# Fitting an antibody to a DUF493 protein

The starting design is an antibody Fv that uses both chains to sit against a DUF493 domain-containing protein from a Calditrichota bacterium. All structures and outcomes here are computed rather than measured, and real binding may differ.

Target sequence: MNKKIEDAKIEYPCTWDYKVIGSNYKNVENAIKSILSEKKYTSKKSNMSSKGTYVSVSVSLVVENEDIRNKIFNDLKQHENIKMVL

Starting design: VH: EVQLVESGGGVVQPGRSLRLSCAASGFTFSRYSFHWVRQAPGKGLEWVAVISYINGEKYYADSVKGRFTISRDNSKSTLYLQMNNLRAEDTAVYYCARGALITYEDGKYTIRLSKYWGQGTLVTVSS VL: QSVLTQPPSVSAAPGQKVTISCSGSSSNIELFGASWYQQLPGTAPKLLIYDNDDRPSGIPDRFSGSKSGTSATLGITGLQTGDEADYYCGTVELSINGWVFGGGTKLTVL

Predicted complex (target, then binder):
């Protein structure tokens, strides 16, 4: 059971979960693969709009520190096939 | 104790500018995104802007784009809202709110509003 | 102002149950879920529910939330006169990369 803790102190290394939004699942998945490259991660489709207009993909991996976490976030966000990262 | 205290509200004429401040204490300011939310008298809540802790990215409601600028000074633990070319419809109580830190065990990042809000500062735009 | 639609008002007697709906879309509630806020007169909003159905510490379990498709619902059981307030749903809106609120619902406890 995932325990939700508001204002939790972040201790590294830790497993971080990104929510990645795009308009095409294959393109989003390929973007994640390209950015994470050789890193060990898991991903799964978490939501799709009822019309298939948007898809949400959850991506989880161990990050060693805040700089790496933020770099991955920025790389995902700037990819042309990604509309939003949370 | 987490505290957010807004200031800088007042009465101004249309077309003028104000800068609001939100002083923060009781937590590490640089780790959080921050929002401005406003509420016109007798009306509902309207989200205004967010500034992300990641690279200082900024997003705005359509009603204020091009007129308002959100900013932060991490060294002073202070959030700002520069409001230019004010209009009567900008009359509202302005709240600052801390963005939620994502839950540690889920590792999720979010731009969601948290439970921590200031008490608001009134801006009145009137001739 | 808001792309999320709530009824303008609801009412019920003390001890009764009410629900408050929030109709959104595929670019907001369906993707990101919903949060709920209580605003008592003259005060800042107070977070009641986040991530659809989670309660922050200090919120009694008579407040509940759910999501179905593009819509969210706040449930309040065992109504008390102190529950008279405005209630807002809120979520992320993809098209603006930001937050949106519903128009608010005034709850009257008769």
């Amino acid at each position: 059971m995932n325990k939700k803790i508001e204002d939790a102190k972040i201790e590294y290394p830790c497993t971080w979960d990104y929510k990645v939004i795009g308009s095409n699942y294959k393109n989003v998945e390929n973007a994640i693969k390209s950015i994470l490259s050789e890193k060990k991660y898991t991903s799964k489709k978490s939501n799709m709009s009822s019309k298939g207009t948007y898809v949400s993909v959850s991506v989880s991996l161990v990050v060693e520190n805040e700089d790496i976490r933020n770099k991955i976030f920025n790389d995902l966000k700037q990819h042309e096939n990604i509309k939003m990262v949370l | 104790e987490v505290q957010l205290v807004e200031s800088g509200g007042g009465v101004v004429q249309p077309g003028r500018s104000l800068r609001l401040s939100c002083a923060a204490s009781g937590f590490t300011f640089s780790r959080y995104s921050f929002h401005w939310v406003r509420q016109a008298p007798g009306k509902g809540l309207e989200w205004v802007a967010v500034i992300s802790y990641i690279n200082g990215e900024k997003y705005y409601a359509d009603s204020v784009k091009g007129r308002f600028t959100i900013s932060r000074d991490n060294s002073k633990s202070t959030l700002y809202l520069q409001m230019n070319n004010l209009r009567a419809e900008d009359t509202a109580v302005y709240y600052c709110a801390r963005g939620a830190l994502i839950t540690y065990e889920d590792g999720k990042y979010t731009i969601r509003l948290s439970k921590y809000w200031g008490q608001g500062t009134l801006v009145t735009v009137s001739s | 102002q808001s792309v999320l639609t709530q009824p303008p008002s609801v009412s019920a007697a003390p001890g009764q149950k009410v629900t408050i709906s929030c109709s959104g879309s595929s670019s907001n509630i369906e993707l990101f879920g919903a949060s709920w806020y209580q605003q008592l007169p003259g005060t800042a909003p107070k977070l009641l529910i986040y991530d659809n159905d989670d309660r922050p510490s200090g919120i009694p379990d008579r407040f509940s939330g759910s999501k179905s498709g593009t819509s969210a619902t706040l449930g309040i059981t065992g109504l008390q006169t102190g529950d008279e307030a405005d209630y807002y749903c809120g979520t992320v809106e993809l098209s603006i990369n930001g937050w949106v609120f519903g128009g608010g619902t005034k709850l009257t406890v008769l």

Residues are numbered sequentially along each chain, not by an antibody scheme. Heavy-chain CDR-H2 meets a target helix, with Tyr53 against target Arg69, Ile54 against target Asn70 and Phe73, and Glu57 in a salt bridge with target Lys77. CDR-H3 reaches target Asp7, Trp16 and Asp17. Light-chain Phe32 and Leu94 together cover a hydrophobic patch formed by target Ile21, Tyr54, Met84 and Leu86.

Each trial mutates the working design, the best so far, and is compared with it. Mutations carry forward only where stated.

## The heavy-chain loops and the hydrophobic patch

In trial 1, heavy-chain Leu101Phe and Asp106Asn with light-chain Tyr50Pro and Leu94Gly likely disfavor complex formation strongly. The variant cannot be placed reliably on the target, so its contacts are unknown. Glycine removes the leucine side chain that lay against target Ile21, Tyr54, Lys83 and Met84, a plausible cost, although the other mutations may contribute.

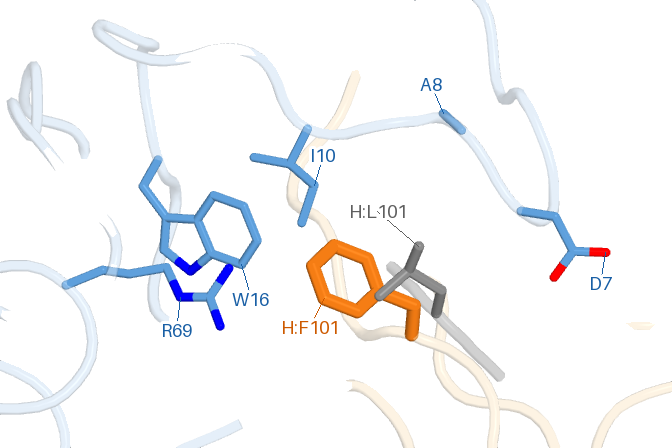
Heavy-chain Leu101Phe is overlaid on the earlier pose near target Ala8, Ile10 and Trp16, with the old side chain gray, the new one orange and target residues blue. Here and below, any dashes link polar atoms that lie close in one sampled model; the description keeps to bonds found in a majority of the models.

Introducing heavy-chain Arg31Asp and Thr110Ala in trial 2 greatly raises predicted affinity. The arginine only grazed target Ile10 and Glu66, whereas the aspartate rests against Ile10. The alanine brushes target Trp16 and Asp17, where threonine had no lasting contact. Heavy-chain Tyr53 also gains target Trp16, and heavy-chain Thr103 hydrogen-bonds to target Glu6, so the benefit may come from the surrounding loops settling differently. Both mutations enter the working design.

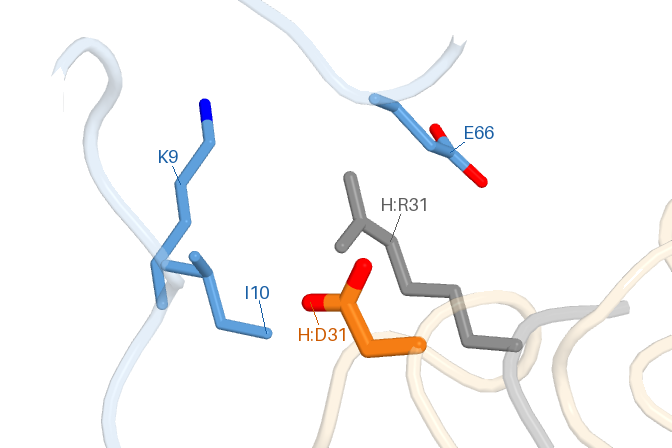
Heavy-chain Arg31Asp is shown with target Lys9, Ile10 and Glu66.

## The target's N-terminal segment

According to the prediction, heavy-chain Ile54Leu and Leu101Gln in trial 3 make the binder much worse at holding the target. The new leucine keeps target Phe73 but loses Asn70. Heavy-chain Leu101 lay against target Ala8 and Ile10 and bonded backbone to backbone with Glu6; glutamine makes only glancing contacts. A polar amide probably suits this nonpolar spot poorly.

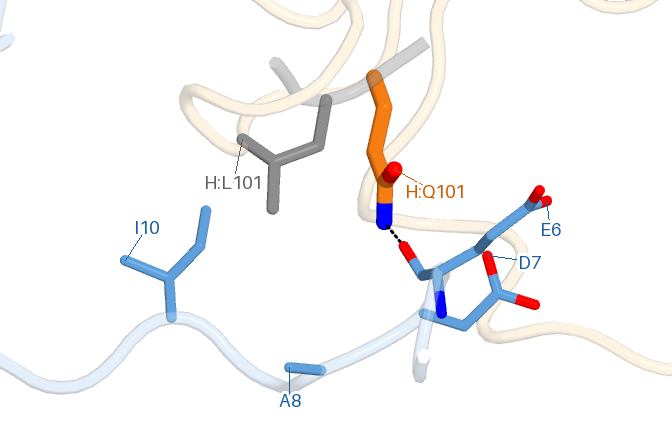
Heavy-chain Leu101Gln is shown with target Glu6, Asp7, Ala8 and Ile10.

Were the binder to take on heavy-chain Thr103Arg, Tyr104Asp and Gly107Tyr with light-chain Phe32Lys, as in trial 4, the expected result would be a large loss of binding. No dependable pose emerges. The replaced threonine and tyrosine held target Lys3, Lys4 and Glu6, while the phenylalanine covered target Ile21, Met84 and Leu86. Burying a charged lysine on that patch could be especially costly.

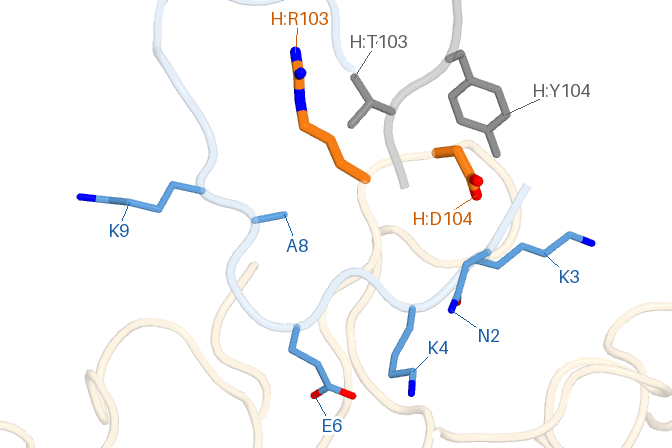
Heavy-chain Thr103Arg and Tyr104Asp are shown with target Lys3, Lys4 and Glu6.

The trial 5 variant, carrying heavy-chain Phe27Met, Tyr59Glu and Tyr104Pro with light-chain Tyr50Asp, shows sharply reduced predicted binding. Heavy-chain position 59 loses its hydrogen bond to target Lys77, and light-chain position 50 releases target Lys3 and Ile5. The pose shifts, with the proline meeting target Cys14 and Trp16 where tyrosine met Lys3. The shorter acidic side chains apparently cannot replace the tyrosines' reach.

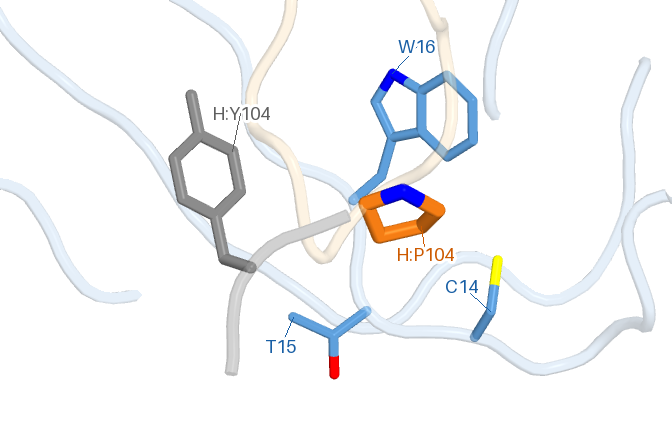
Heavy-chain Tyr104Pro is shown with target Cys14, Thr15 and Trp16, the earlier binder overlaid on the new pose.

In trial 6, heavy-chain Phe27Leu and light-chain Tyr50Gln likely disfavor complex formation. The phenylalanine had only a faint contact with target Asp7 to lose, but glutamine gives up the tyrosine's packing against target Lys3 and Ile5. Heavy-chain backbone bonds to target Lys4 and Glu6 also disappear, suggesting that the tyrosine ring helps position this segment.

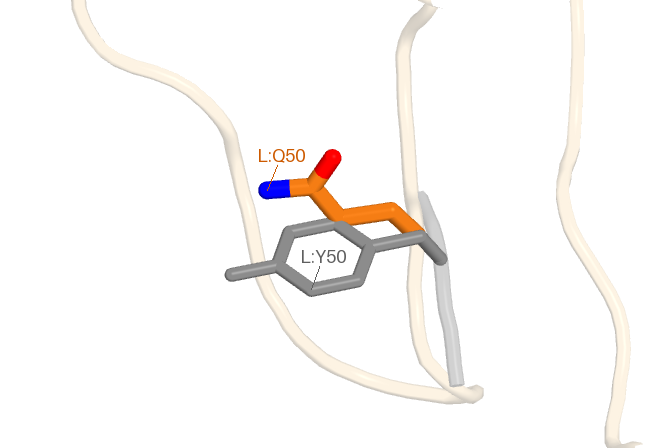
Light-chain Tyr50Gln is shown with the earlier binder overlaid on the new pose and no target residue near enough to draw.

## CDR-H3 and the strand around target Trp16

Introducing heavy-chain Gly99Thr, Asp106Gly and Lys108Pro with light-chain Asp54Glu in trial 7 raises predicted affinity. The lysine contacted target Thr15 and Ser60; proline instead lies against target Trp16 and forms a backbone hydrogen bond with Asp17. The new glycine skims the same strand. This closer fit may outweigh the salt bridge to target Lys3 lost at light-chain position 54. The threonine makes no lasting contact, and all four mutations carry forward.

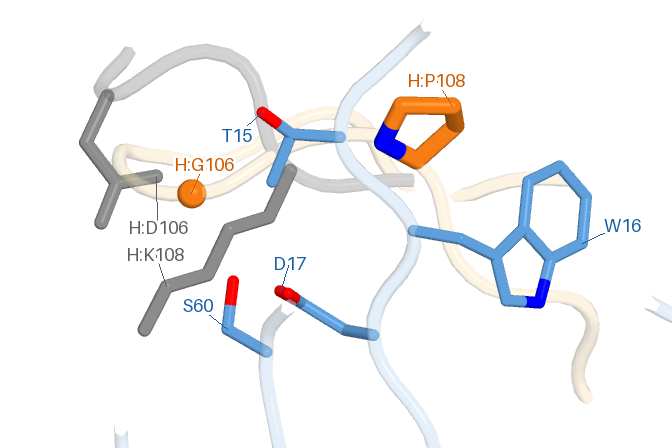
Heavy-chain Lys108Pro and Asp106Gly are shown with target Thr15, Trp16, Asp17 and Ser60, the earlier binder overlaid on the new pose.

According to the prediction, heavy-chain Tyr53Phe, Thr103Val, Ala110Gly and Lys115Ala in trial 8 make the binder about equally good at holding the target. Phenylalanine still meets target Arg69, and valine preserves the backbone bond to target Lys4, so the missing hydroxyls seem dispensable here. Packing lost at target Ile5 may offset gains at Trp16 and Glu6. The working design stays unchanged.

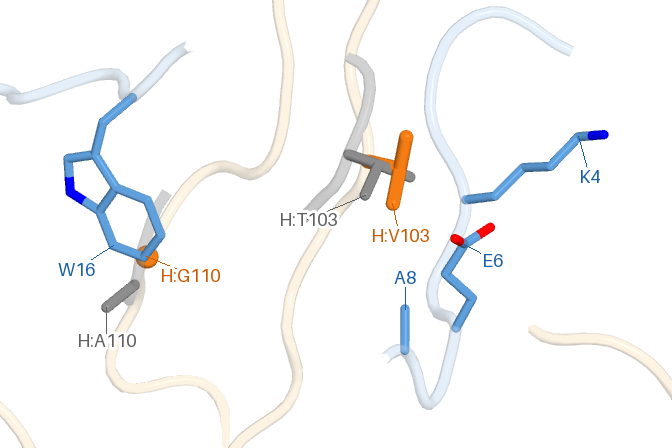
Heavy-chain Thr103Val and Ala110Gly are shown with target Lys4, Glu6, Ala8 and Trp16.

Were the binder to take on heavy-chain Tyr104Gly, Gly107Tyr and Pro108Ile with light-chain Asn97Lys, as in trial 9, the expected result would be improved binding. The glycine gives up packing against target Lys3, but the new tyrosine covers target Thr15 and Asp17. Isoleucine keeps proline's contacts and adds target Cys14 and a backbone bond to Thr15, plausibly because it has the backbone NH that proline lacks. The lysine keeps target Met84 and bonds to the backbone of target Lys83. All four mutations join the working design.

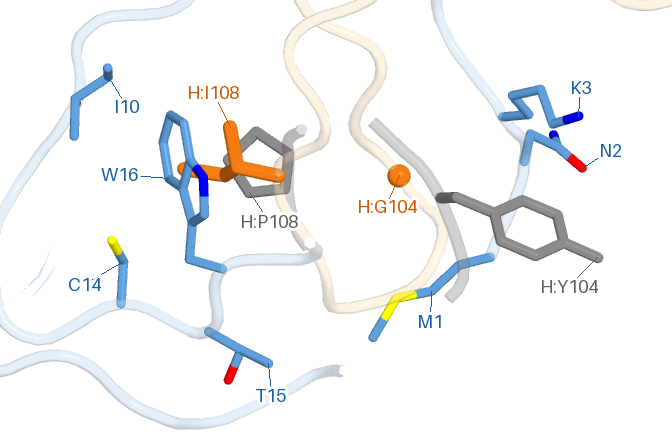
Heavy-chain Pro108Ile and Tyr104Gly are shown with target Lys3, Cys14, Thr15 and Trp16.

The trial 10 variant, with heavy-chain Gly104Asn, Gly106Arg and Ala110Val plus light-chain Tyr50Trp, shows reduced predicted binding. Valine meets target Trp16 more fully than alanine did, but the asparagine and arginine add no firm contact. Tryptophan loses the tyrosine's hold on target Lys3 and Ile5, suggesting that the shape of the aromatic ring matters.

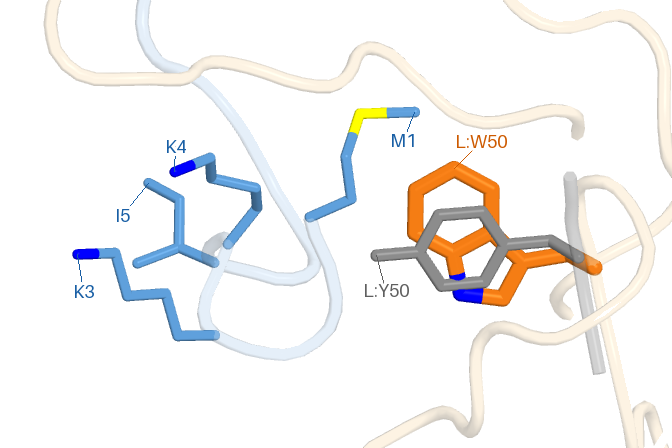
Light-chain Tyr50Trp is shown with target Met1, Lys3, Lys4 and Ile5.

## The helix and the sheet

In trial 11, heavy-chain Phe27Leu, Tyr53Thr, Arg98Lys and Thr103Ile likely disfavor complex formation strongly. Lysine preserves the salt bridge to target Asp7. The small threonine, however, hardly reaches target Arg69, where tyrosine spanned both Arg69 and Trp16, and isoleucine loses the backbone bond to target Lys4. Either loss could contribute.

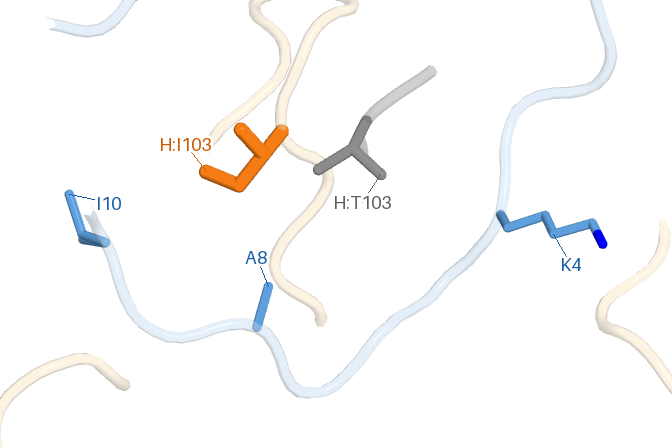
Heavy-chain Thr103Ile is shown with target Lys4, Ala8 and Ile10.

Introducing heavy-chain Tyr107Asp and light-chain Leu31Ile in trial 12 greatly lowers predicted affinity. Aspartate removes the ring that covered target Thr15 and Asp17, and its charge may repel the latter. Isoleucine retains the backbone bond to target Asn47 but shifts its packing from target Val55 and Ser56 toward Met48 and Ser49. The two effects cannot be separated.

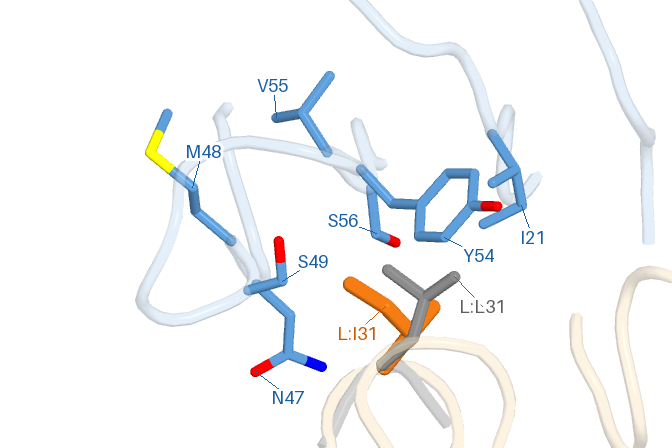
Light-chain Leu31Ile is shown with target Asn47, Met48, Ser49, Tyr54, Val55 and Ser56.

## Around target Lys3, Ile5 and the strands

According to the prediction, heavy-chain Ile102Thr and light-chain Ser57Arg in trial 13 make the binder much worse at holding the target. The isoleucine lay against target Lys3 and Ile5; threonine keeps only Ile5, and neighboring heavy-chain Thr103 loses its backbone bond to target Lys4. Light-chain position 57 stays peripheral, so the smaller, more polar threonine is a plausible cause.

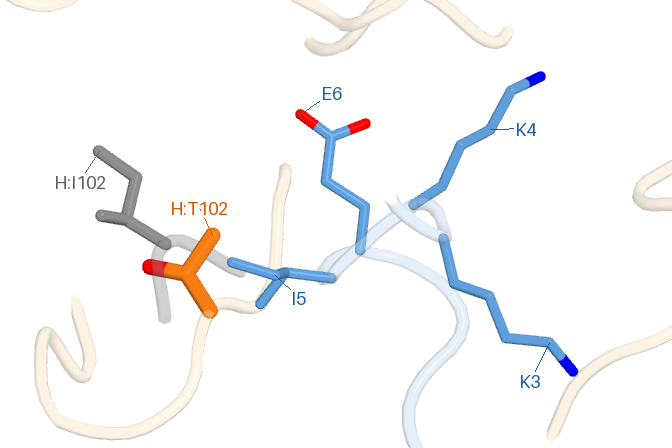
Heavy-chain Ile102Thr is shown with target Lys3, Lys4, Ile5 and Glu6.

Were the binder to take on heavy-chain Tyr32Leu and Ile108Phe, as in trial 14, the expected result would be weaker binding. Leucine loses only faint contacts with target Asp7 and Ala8. Phenylalanine keeps target Trp16 but loses Cys14 and the backbone bonds to Thr15 and Asp17. Its ring may be too bulky to let the backbones pair.

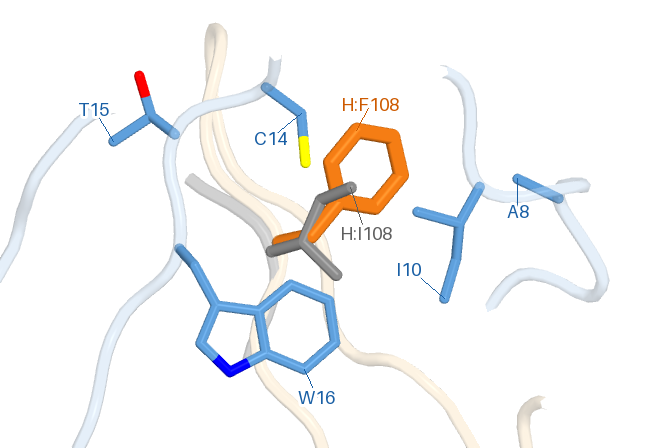
Heavy-chain Ile108Phe is shown with target Cys14, Thr15 and Trp16.

The trial 15 variant, with light-chain Tyr50Ile and Lys97Ile, shows greatly reduced predicted binding. The isoleucines preserve nonpolar contacts with target Ile5 and Met84, respectively. The first, however, loses target Lys3, and the second has no side-chain donor for the backbone of target Lys83. Hydrophobicity alone appears insufficient for this pair.

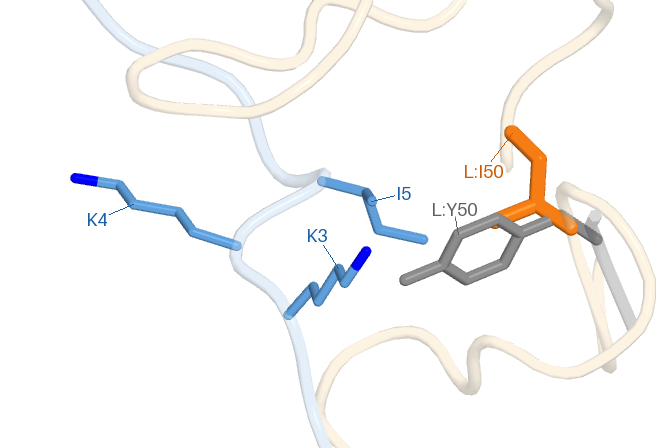
Light-chain Tyr50Ile is shown with target Lys3, Lys4 and Ile5.

In trial 16, heavy-chain Arg112Pro with light-chain Leu31Ile, Asp51Ser and Leu94Ile likely disfavors complex formation. Serine abolishes a salt bridge to target Lys3, and light-chain Ile94 keeps target Tyr54 while losing Ile21, Lys83 and Met84. These seem the likelier costs, since light-chain Ile31 retains the leucine's contacts and the arginine touched the target only lightly.

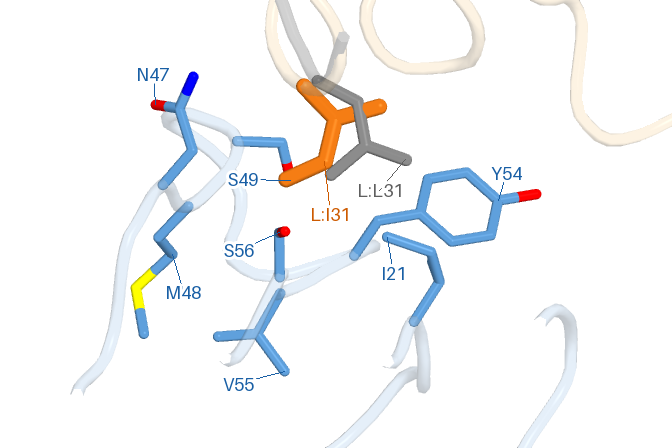
Light-chain Leu31Ile is shown with target Asn47, Met48, Tyr54, Val55 and Ser56.

Introducing heavy-chain Tyr32Asn and Ile102Asp in trial 17 greatly lowers predicted affinity. Asparagine drops the tyrosine's faint contacts. Aspartate keeps target Lys3 but loses Ile5 and brings a negative charge near target Glu6. The neighboring backbone bond to target Lys4 vanishes, as it does with threonine at this position, supporting the inference that a nonpolar side chain steadies the segment.

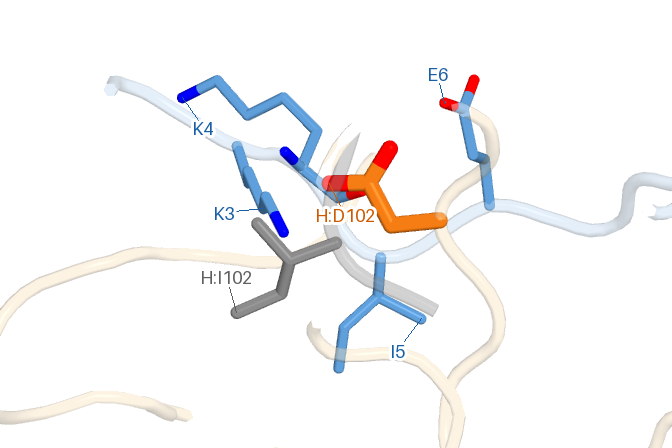
Heavy-chain Ile102Asp is shown with target Lys3, Lys4, Ile5 and Glu6.

## The whole interface

The best design overall comes from trial 9. Its interface is modeled with confidence, and it is predicted to bind far better than the start. It carries heavy-chain Arg31Asp, Gly99Thr, Tyr104Gly, Asp106Gly, Gly107Tyr, Lys108Ile and Thr110Ala, with light-chain Asp54Glu and Asn97Lys.

Final design: VH: EVQLVESGGGVVQPGRSLRLSCAASGFTFSDYSFHWVRQAPGKGLEWVAVISYINGEKYYADSVKGRFTISRDNSKSTLYLQMNNLRAEDTAVYYCARTALITGEGYIYAIRLSKYWGQGTLVTVSS VL: QSVLTQPPSVSAAPGQKVTISCSGSSSNIELFGASWYQQLPGTAPKLLIYDNDERPSGIPDRFSGSKSGTSATLGITGLQTGDEADYYCGTVELSIKGWVFGGGTKLTVL

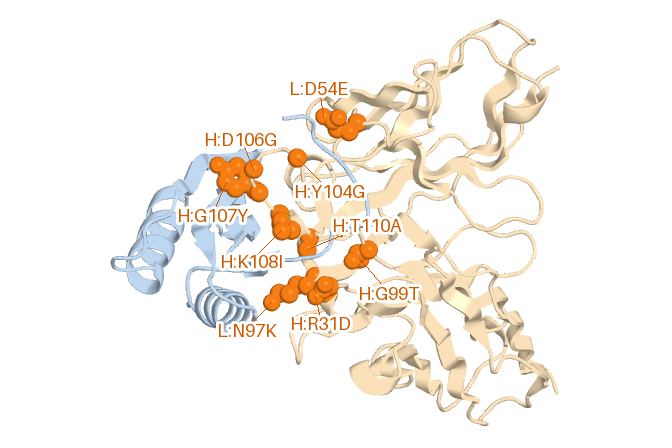
The final complex is shown with the target pale blue, the binder pale orange and side chains that differ from the start as orange spheres.

Because every trial combines mutations, preferences at single positions remain inferences. Along the target's N-terminal segment, the predictions favor heavy-chain Ile102 and light-chain Tyr50 against target Lys3 and Ile5, with acidic light-chain residues 51 and 54 beside that lysine. Heavy-chain Asp31 and Leu101 cover target Ile10, and a positive charge at heavy-chain position 98 meets target Asp7.

At target Cys14 through Asp17, they favor heavy-chain Tyr107 and a medium-sized nonpolar residue at heavy-chain position 108 that permits backbone pairing. The helix suits an aromatic ring at heavy-chain position 53, supported by heavy-chain Ile54 and Glu57. The hydrophobic patch suits light-chain Leu31, Phe32 and Leu94, with light-chain Lys97 donating a hydrogen bond at its edge.

The predictions disfavor designs that put polar or charged residues at heavy-chain positions 101 and 102, place an acid at heavy-chain position 107, or replace light-chain Tyr50. Even exchanges between leucine and isoleucine call for care, since the favored side chains match the target's shape as well as its chemistry.